# Shaping a minibinder against AmpD

A cysteine, with two lysines on one side and a glutamate on the other, sits in a long loop near the N-terminus of our target, the 1,6-anhydro-N-acetylmuramyl-L-alanine amidase AmpD from Gammaproteobacteria. This loop and a neighbouring helix form most of the site for a 70-residue minibinder.

Target sequence: MKNKFVLKKCEFIQSPNYDDRPKNTVVDTIIIHCISLPEGKYDNDNVNLLFLNNLNRTADPSFESLESLKVSSHILIKRTGEIIQYVPFDKRAWHAGKSEYAERENFNDFSIGIELHGSVSDEFTDNQYSSLKNLIGELKQIFPSIKDSNILGHSEIAPKRKSDPGPNFKWEKIR

Starting binder: MKKELKILNEEEFLEFLKKTLGRLDEKTLKSRMELLRKFPGKEIKFYKSDDADYIFYYKDGKFRVIIIYD

A model of the two together, with the target as the first chain:
């Protein structure tokens, strides 16, 4: 039987970096991230390797800060708009880190983590915005508690630690 | 529910991927093949809404496809 928490018509590459959400959790939040490894380089599989705990830490100096890091997102949206899913939506991905916003904490517990392949220094592509808007629509159907007021950037829930998705992310394209 | 297993060499598997993941260019498809080789037994799944789902993995020097028909 098909699982409604795994998207159709896209690849599912299950990360080991997930667990159960707390009992009785209502998923009501989407966190928008961006990532590229190395920053600004997109023609590689390094994000897949990171979420599979197999990124070669010595392949680039910028990877040294990722030592012992076990992280995942639910979704990566590639520059072409292609979607890869790593964690079923009803499971907790490890994407938010220490987080606080509007008197809530521990955003992994009740959120969907969506990575855009990108950089805070780059524009995101039209295909990425199209895919993201369609995905948000699907997620609102799966999780009716998700509202536009609960679609936030990583920097909003971790402002001292994180800067993504950055100033080039056009929020008006997904609202 | 009907299942079918195909055991494919590299050329056959690339052609299968072109038919099932045809939106992706050949460079991307080859990158997925390399990912599967790096993680023998690790599954990449592709859920279609129509009439079949696909599970891709690498084992014993060959690519494998499980086709699950609705």
């Amino acid at each position: 039987m098909k699982n409604k928490f795994v998207l159709k018509k896209c690849e599912f590459i299950q990360s080991p970096n997930y667990d159960d959400r707390p009992k009785n959790t209502v998923v009501d939040t989407i966190i928008i991230h961006c990532i590229s490894l190395p920053e600004g380089k997109y023609d590689n599989d390094n994000v897949n390797l990171l979420f599979l705990n197999n990124l070669n830490r010595t392949a680039d100096p910028s990877f040294e800060s990722l030592e012992s890091l076990k992280v995942s997102s639910h979704i990566l949206i590639k520059r072409t708009g292609e979607i890869i899913q790593y964690v079923p939506f009803d499971k907790r991905a490890w994407h938010a880190g220490k987080s606080e916003y509007a008197e809530r904490e521990n955003f992994n517990d009740f959120s969907i983590g969506i990575e855009l392949h990108g950089s805070v220094s780059d524009e995101f592509t039209d295909n990425q915005y199209s895919s993201l808007k369609n995905l948000i629509g699907e997620l609102k159907q799966i999780f009716p508690s998700i509202k536009d007021s609960n679609i936030l950037g990583h920097s909003e829930i971790a402002p001292k630690r994180k800067s993504d998705p950055g100033p080039n992310f056009k929020w008006e394209k997904i609202r | 529910m009907k299942k079918e297993l195909k055991i494919l060499n590299e050329e056959e598997f690339l052609e299968f991927l072109k038919k099932t993941l045809g939106r992706l260019d050949e460079k991307t498809l080859k990158s997925r093949m390399e990912l599967l080789r790096k993680f023998p037994g690790k599954e990449i799944k592709f859920y279609k809404s129509d009439d079949a789902d696909y599970i891709f993995y690498y084992k014993d020097g060959k690519f494998r496809v499980i086709i699950i028909y609705d």

All structures and binding changes here come from a model's prediction of each variant's interface, and none is measured.

At the start, the binder's second strand runs along the target's loop, with backbone hydrogen bonds from binder Lys45 to target Phe12 and from binder Tyr47 to target Lys9. The binder's second helix supplies Arg32, which forms salt bridges with target Glu11 and Asp45, while binder Leu35 and Phe39 rest against target Leu52. Every swap below is made in the binder, and each design is built from and compared with the best one so far, called the template.

## The second strand and the loop leading into it

What happens with p.Glu43Leu, just before the second strand, together with p.Lys45Ile, within it? Predicted binding is much stronger. Binder Glu43 only grazes target Phe12, whereas Leu43 lies against target Leu52. Binder Ile45 gives up the lysine's contact and backbone bond with target Phe12 and meets target Ile13 instead, and binder Ile44 gains a backbone bond to target Gln14.

The strand appears to slide by one residue, bringing two nonpolar side chains onto nonpolar parts of the target. Neither swap can take the credit alone, and both go into the template.

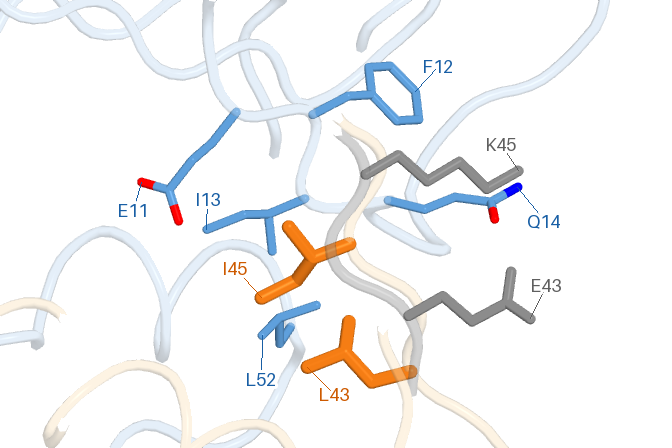
The swaps p.Glu43Leu and p.Lys45Ile, with old side chains in gray, new ones in orange, and target residues including Phe12, Ile13 and Leu52 in blue. Here and below, any dashes link polar atoms that lie close in one sampled model; only those that persist from model to model count as bonds in the text.

How does a charge reversal farther along the strand, p.Lys48Glu, fare? It weakens predicted binding, so Lys48 stays. In the template, this lysine lies along target Val6 and Lys8 and pairs its backbone with target Lys9. Glutamate keeps the pairing and adds a salt bridge to target Lys2, but leaves Val6, while binder Ile44 loses hold of target Gln14. The new charge pair seems not to make up for a less well seated strand.

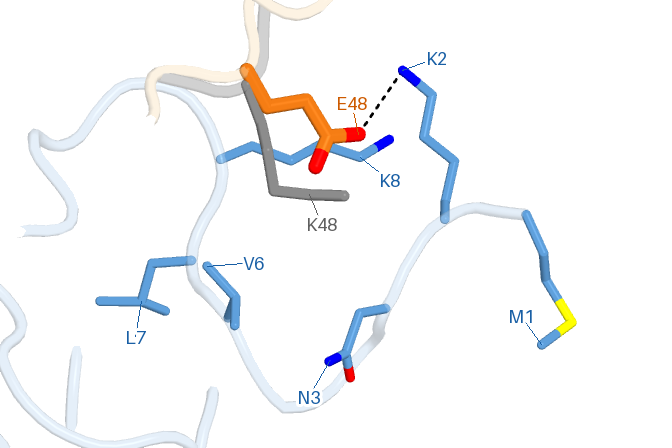
A close-up of p.Lys48Glu with target Lys2, Val6 and Lys8.

## The third strand

What does p.Asp53Val do in the binder's third strand? Predicted binding is weaker. Neither side chain touches the target steadily, and binder Lys48 even gains hydrogen bonds to the backbone of target Asn3 and Val6. The contacts do not explain this result, and the template is unchanged.

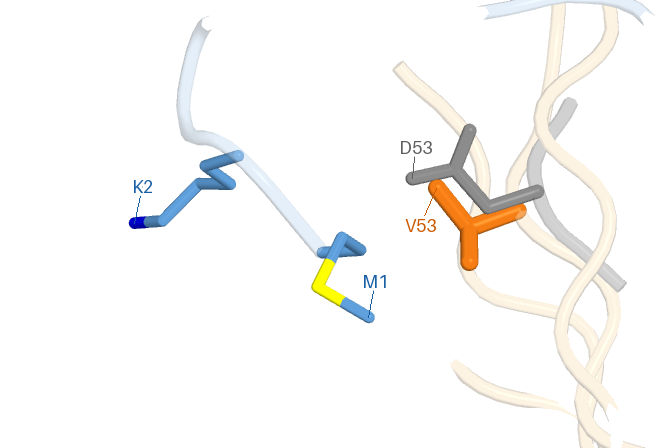
The site of p.Asp53Val, shown with target Met1 and Lys2.

And an aromatic ring at the same place, p.Asp53Tyr? This design is predicted to bind much more weakly. Unlike aspartate, tyrosine reaches target Met1 and Asn3 and forms a hydrogen bond with the latter. However, binder Ile44 parts from target Gln14, and binder Lys48 from target Val6. Making room for the ring may disturb the neighbouring strand. The template keeps Asp53.

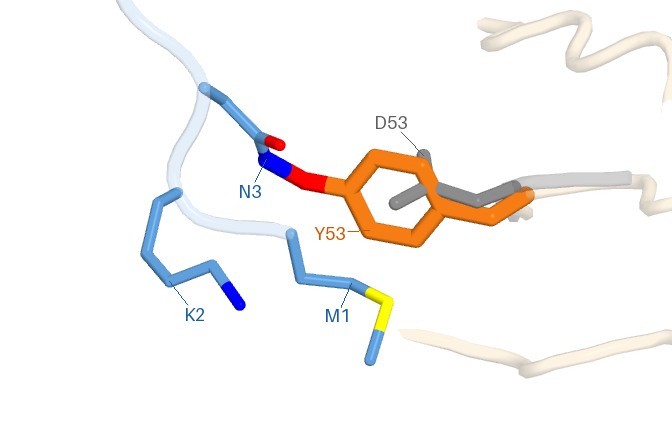
The swap p.Asp53Tyr beside target Met1, Lys2 and Asn3.

## The second strand and the loop leading out of it

What follows from putting a positive charge in the second strand with p.Ile45Arg? Predicted binding becomes far weaker, and Ile45 is retained. Isoleucine sits against target Ile13, but arginine only brushes target Glu11 and Phe12. The binder's helix is affected too, with Arg32 leaving target Ile13 and Leu35 leaving target Leu52. A branched, nonpolar side chain here probably holds together a hydrophobic cluster that a long, charged one cannot.

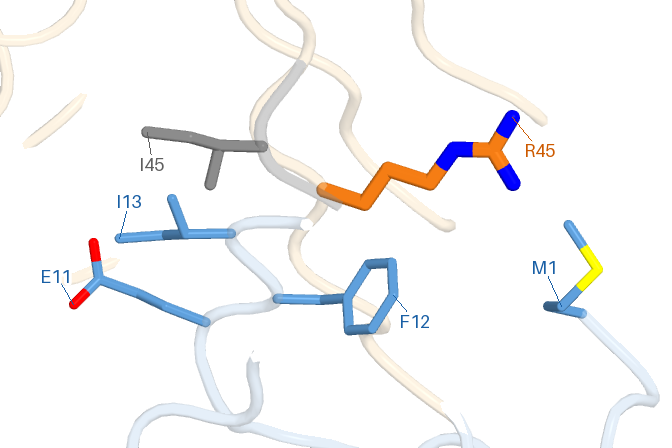
A view of p.Ile45Arg with target Glu11, Phe12 and Ile13.

How do two conservative swaps behave together, p.Asp50Gln in the loop after the strand and p.Asp53Glu just beyond it? The pair makes predicted binding much weaker. Binder Asp50 forms a salt bridge with target Lys9, which neutral glutamine hardly touches, and position 53 still has no lasting partner. Binder Ile44 also loses its backbone bond to target Gln14, and binder Lys48 its contact with target Val6. The missing salt bridge is a plausible cause, though the swaps cannot be judged separately here. Neither is kept.

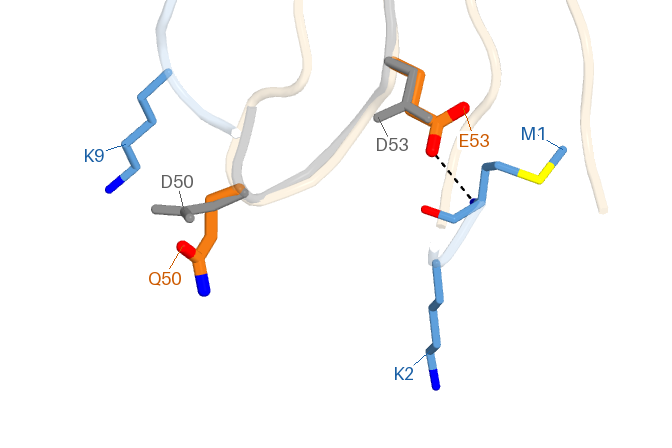
The swaps p.Asp50Gln and p.Asp53Glu with target Met1, Lys2 and Lys9.

## The second helix

What if the helix carries a shorter, neutral side chain, as in p.Arg32Asn? Weaker binding is predicted. Arginine lies across target Glu11 and Ile13 and pairs its charge with both Glu11 and Asp45, whereas asparagine is left with a hydrogen bond to Glu11. Length and positive charge appear to suit this acidic spot, even with target Lys78 close by, and Arg32 remains.

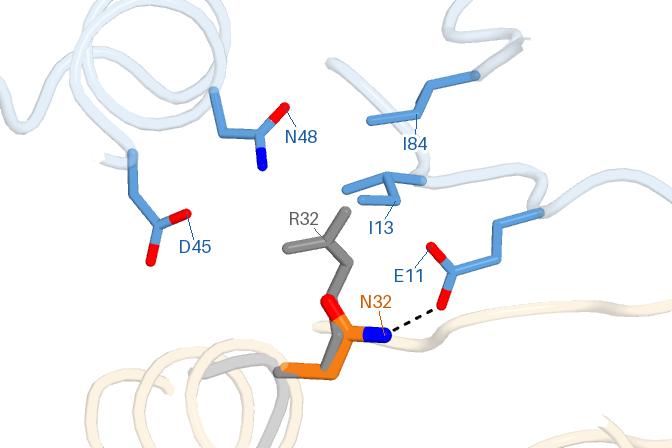
A close-up of p.Arg32Asn with target Glu11, Ile13 and Asp45.

## Around the target's cysteine and lysines

Does a larger ring in the second strand, p.Tyr47Trp, make a difference? Predicted binding stays about the same. Tyrosine covers target Lys9 and Cys10, and tryptophan covers both while extending to target Glu11. Either ring seems to give this stretch an adequate surface to rest on, so the template continues with Tyr47.

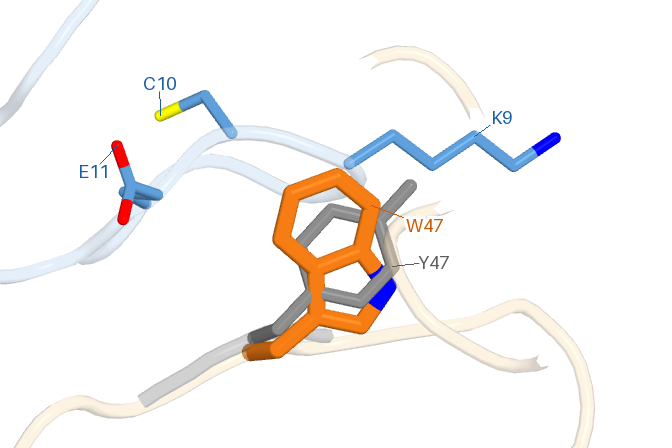
The swap p.Tyr47Trp alongside target Lys9, Cys10 and Glu11.

What about the same ring one position along, p.Lys48Trp? Here predicted binding is much weaker, and the swap is dropped. Tryptophan preserves the lysine's contacts with target Val6, Lys8 and Lys9 and adds target Met1 and Phe12. Elsewhere, binder Leu24 leaves target Glu11, binder Arg32 leaves target Ile13, and binder Ile44 loses its backbone bond to target Gln14. The bulky ring may gain its local contacts by shifting the rest of the binder.

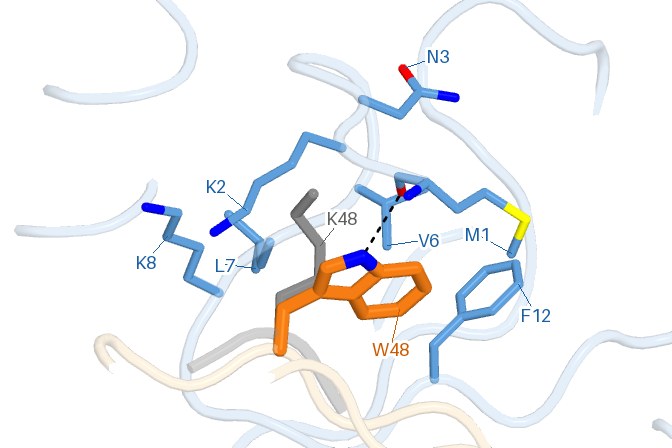
A view of p.Lys48Trp among target Met1, Val6, Lys8 and Phe12.

How does the loop after the strand respond to p.Asp50Arg? The design has weaker predicted binding. The aspartate's salt bridge with target Lys9 disappears, arginine finds no steady partner, and binder Ile44 comes away from target Gln14. Taken with the earlier glutamine design, this suggests that a negative charge is preferred opposite the lysine. The template holds on to Asp50.

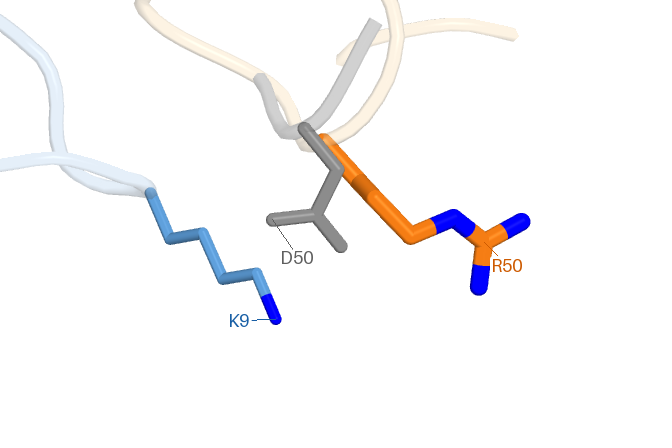
The swap p.Asp50Arg with target Lys9.

## The binder's C-terminus

What comes of trimming the binder's terminal residue with p.Asp70Ala? Predicted binding is essentially unchanged, and the swap is not adopted. Neither residue has a persistent target contact. Binder Ile44 loses its contact and backbone bond with target Gln14 here too, so that loss alone is unlikely to explain the weaker designs.

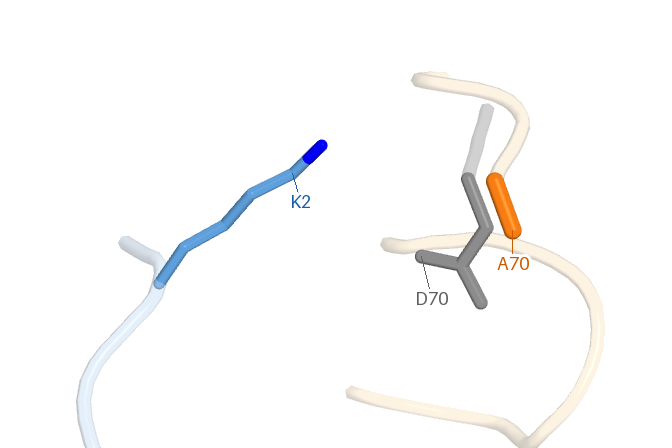
The site of p.Asp70Ala, shown with target Lys2.

## The target's Leu52 patch and the adjoining loop

What happens when p.Phe39Met replaces a ring with a flexible chain in the loop after the second helix? Predicted binding is stronger, and Met39 joins the template. Both side chains touch target Leu52 and Asn54, so the partners alone do not explain the gain. Methionine may fit that surface more comfortably while remaining nonpolar.

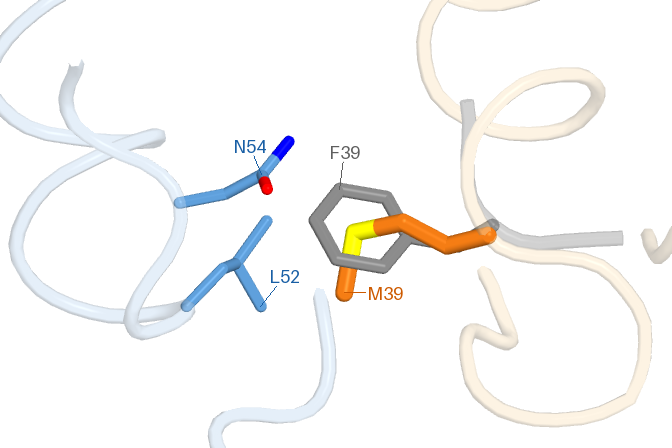
A close-up of p.Phe39Met with target Leu52 and Asn54.

How does p.Leu35Met in the helix fare when combined with p.Tyr47Glu in the strand? Together they give much weaker predicted binding. Binder residue 35 moves from target Leu52 to Ile13, and binder Glu47 keeps the tyrosine's contact with target Lys9 but loses Cys10. Glutamate offers less nonpolar surface and brings a negative charge near target Glu11, although either swap could be responsible. Both are set aside.

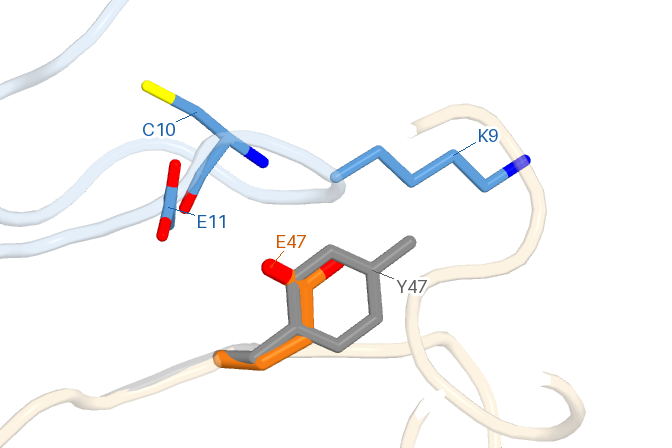
The p.Tyr47Glu swap with target Lys9, Cys10 and Glu11.

What does another flexible chain, this time charged, do in p.Met39Lys? It makes predicted binding weaker. Lysine forms hydrogen bonds with target Asn54 and the backbone of target Leu52, but lacks the methionine's packing against that leucine. Binder Ile44 also separates from target Gln14. Polar bonds seem a poor exchange for nonpolar contact on this patch, so Met39 stays.

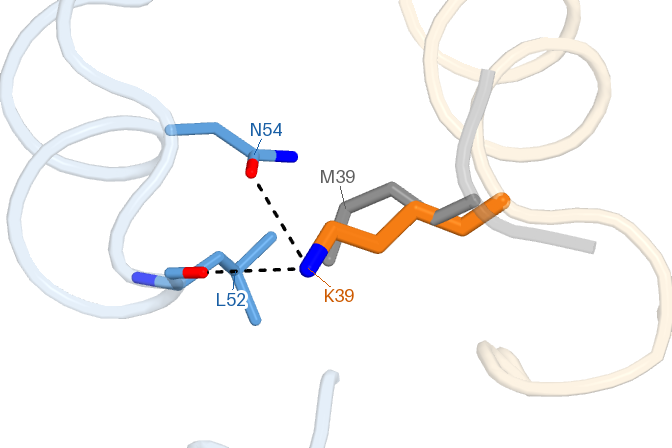
A view of p.Met39Lys beside target Leu52 and Asn54.

And leucine in that loop, p.Met39Leu, paired with p.Tyr47Glu? Binding is predicted to be far weaker, leaving the template as it is. Binder Leu39 still meets target Leu52 but no longer Asn54. Binder Glu47 again loses target Cys10, though it gains a hydrogen bond to the backbone of target Glu11. Both designs containing Glu47 fare badly, which casts suspicion on it, but it is never tested alone.

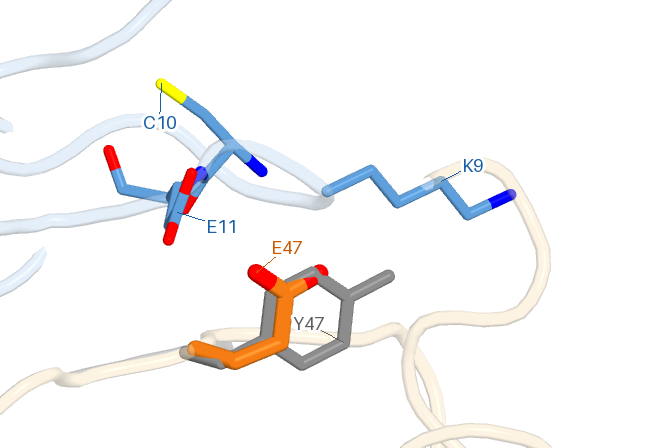
Target Lys9, Cys10 and Glu11 around p.Tyr47Glu in this design.

## Along the target's N-terminal loop

Does reversing the side-chain charge at the binder's C-terminus, p.Asp70Lys, matter? There is little change in predicted binding. In the current template, Asp70 forms a salt bridge with target Lys2, while the new lysine sits near the like charge of target Lys8. A mobile, solvent-exposed chain end may contribute little either way, which also fits the alanine result. The template keeps Asp70.

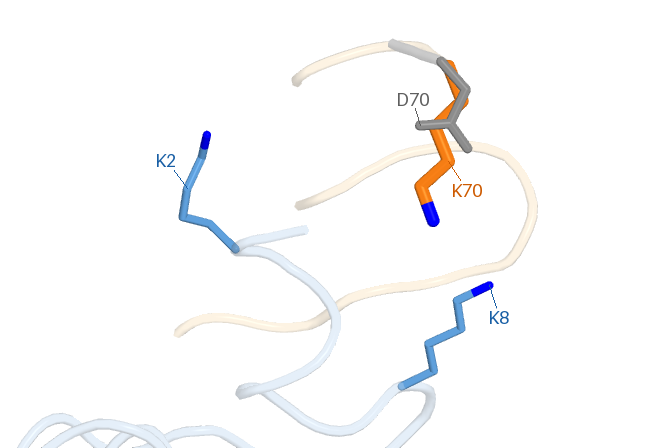
The swap p.Asp70Lys with target Lys2 and Lys8.

What results from making two neighbours in the second strand more polar, with p.Phe46His and p.Tyr47Lys? Predicted binding is much weaker, and neither swap is carried forward. In the template, Phe46 touches target Val6 and Phe12 and pairs its backbone with Phe12, while Tyr47 covers target Lys9 and Cys10. The new design cannot be placed reliably on the target, so its contacts offer no explanation and neither swap can be singled out.

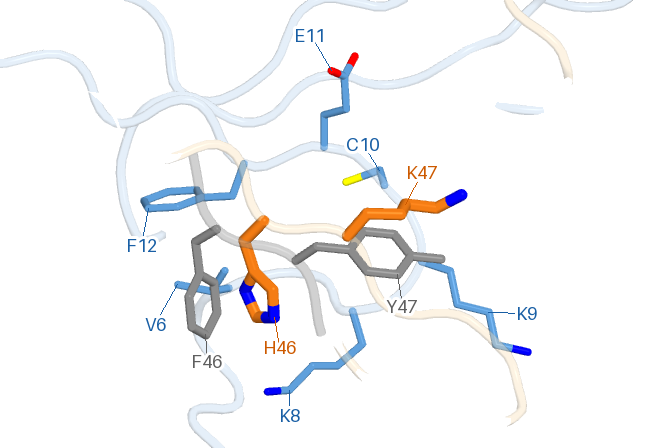
The swaps p.Phe46His and p.Tyr47Lys with target Val6, Lys9, Cys10 and Phe12.

What if the same phenylalanine is cut back to a methyl group, with p.Phe46Ala? Predicted binding grows stronger, and Ala46 enters the template. Alanine gives up target Val6 but retains both the contact and the backbone bond with target Phe12. The backbone pairing may be what counts here, with a small side chain letting the strand settle more easily.

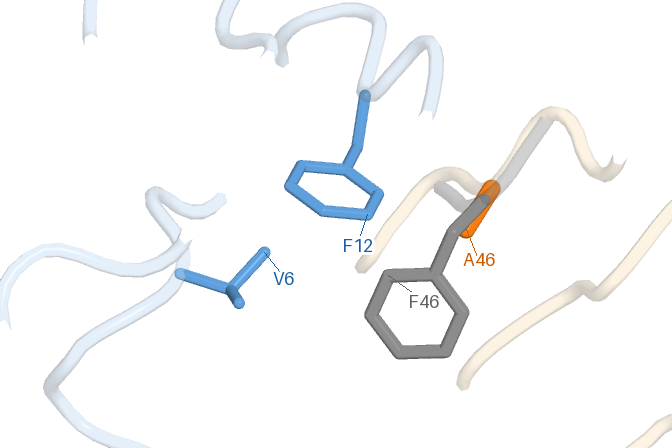
A close-up of p.Phe46Ala with target Val6 and Phe12.

## The whole interface

The best design combines p.Phe39Met, p.Glu43Leu, p.Lys45Ile and p.Phe46Ala. Its interface is modelled with confidence, and its predicted binding is much stronger than that of the starting binder.

Final binder: MKKELKILNEEEFLEFLKKTLGRLDEKTLKSRMELLRKMPGKLIIAYKSDDADYIFYYKDGKFRVIIIYD

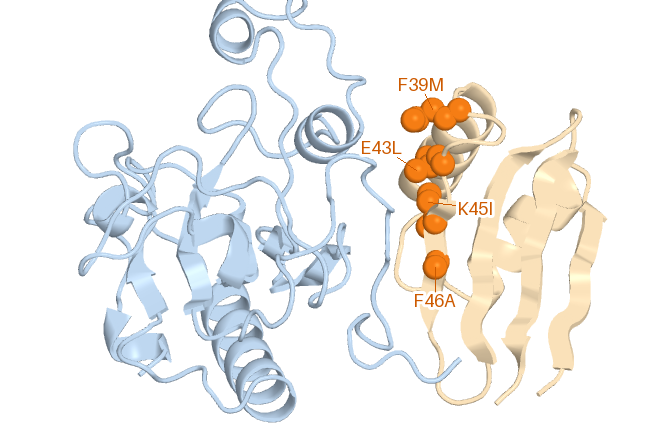
The whole final complex, with the target in pale blue, the binder in pale orange, and side chains that differ from the start as orange spheres.

The predictions favor a binder that lays a strand along the target's N-terminal loop, pairing the backbones of binder residues 44, 46 and 48 with target Gln14, Phe12 and Lys9. Beside that strand they favor a nonpolar cluster, with binder Ile45 on target Ile13 and binder Leu35, Met39 and Leu43 around target Leu52, although the separate contributions of Leu35 and Leu43 are untested. The preferred size varies along the binder: methionine does better than phenylalanine at 39, alanine does better than phenylalanine at 46, and either tyrosine or tryptophan serves at 47, over the target's cysteine.

Around this core, the favored charged residues are binder Arg32 between target Glu11 and Asp45, binder Asp50 opposite target Lys9, and binder Lys48 along target Val6 and Lys8. Binder Asp53 is also preferred, for reasons the contacts leave unclear, while position 70 tolerates a negative, neutral or positive side chain. The predictions argue against positive charges at binder positions 39 and 45 and, less certainly, against replacing the ring at 47 with a charged side chain. They also disfavor bulky rings at 48 and 53, where new contacts with the target's N-terminus come with losses elsewhere in the interface.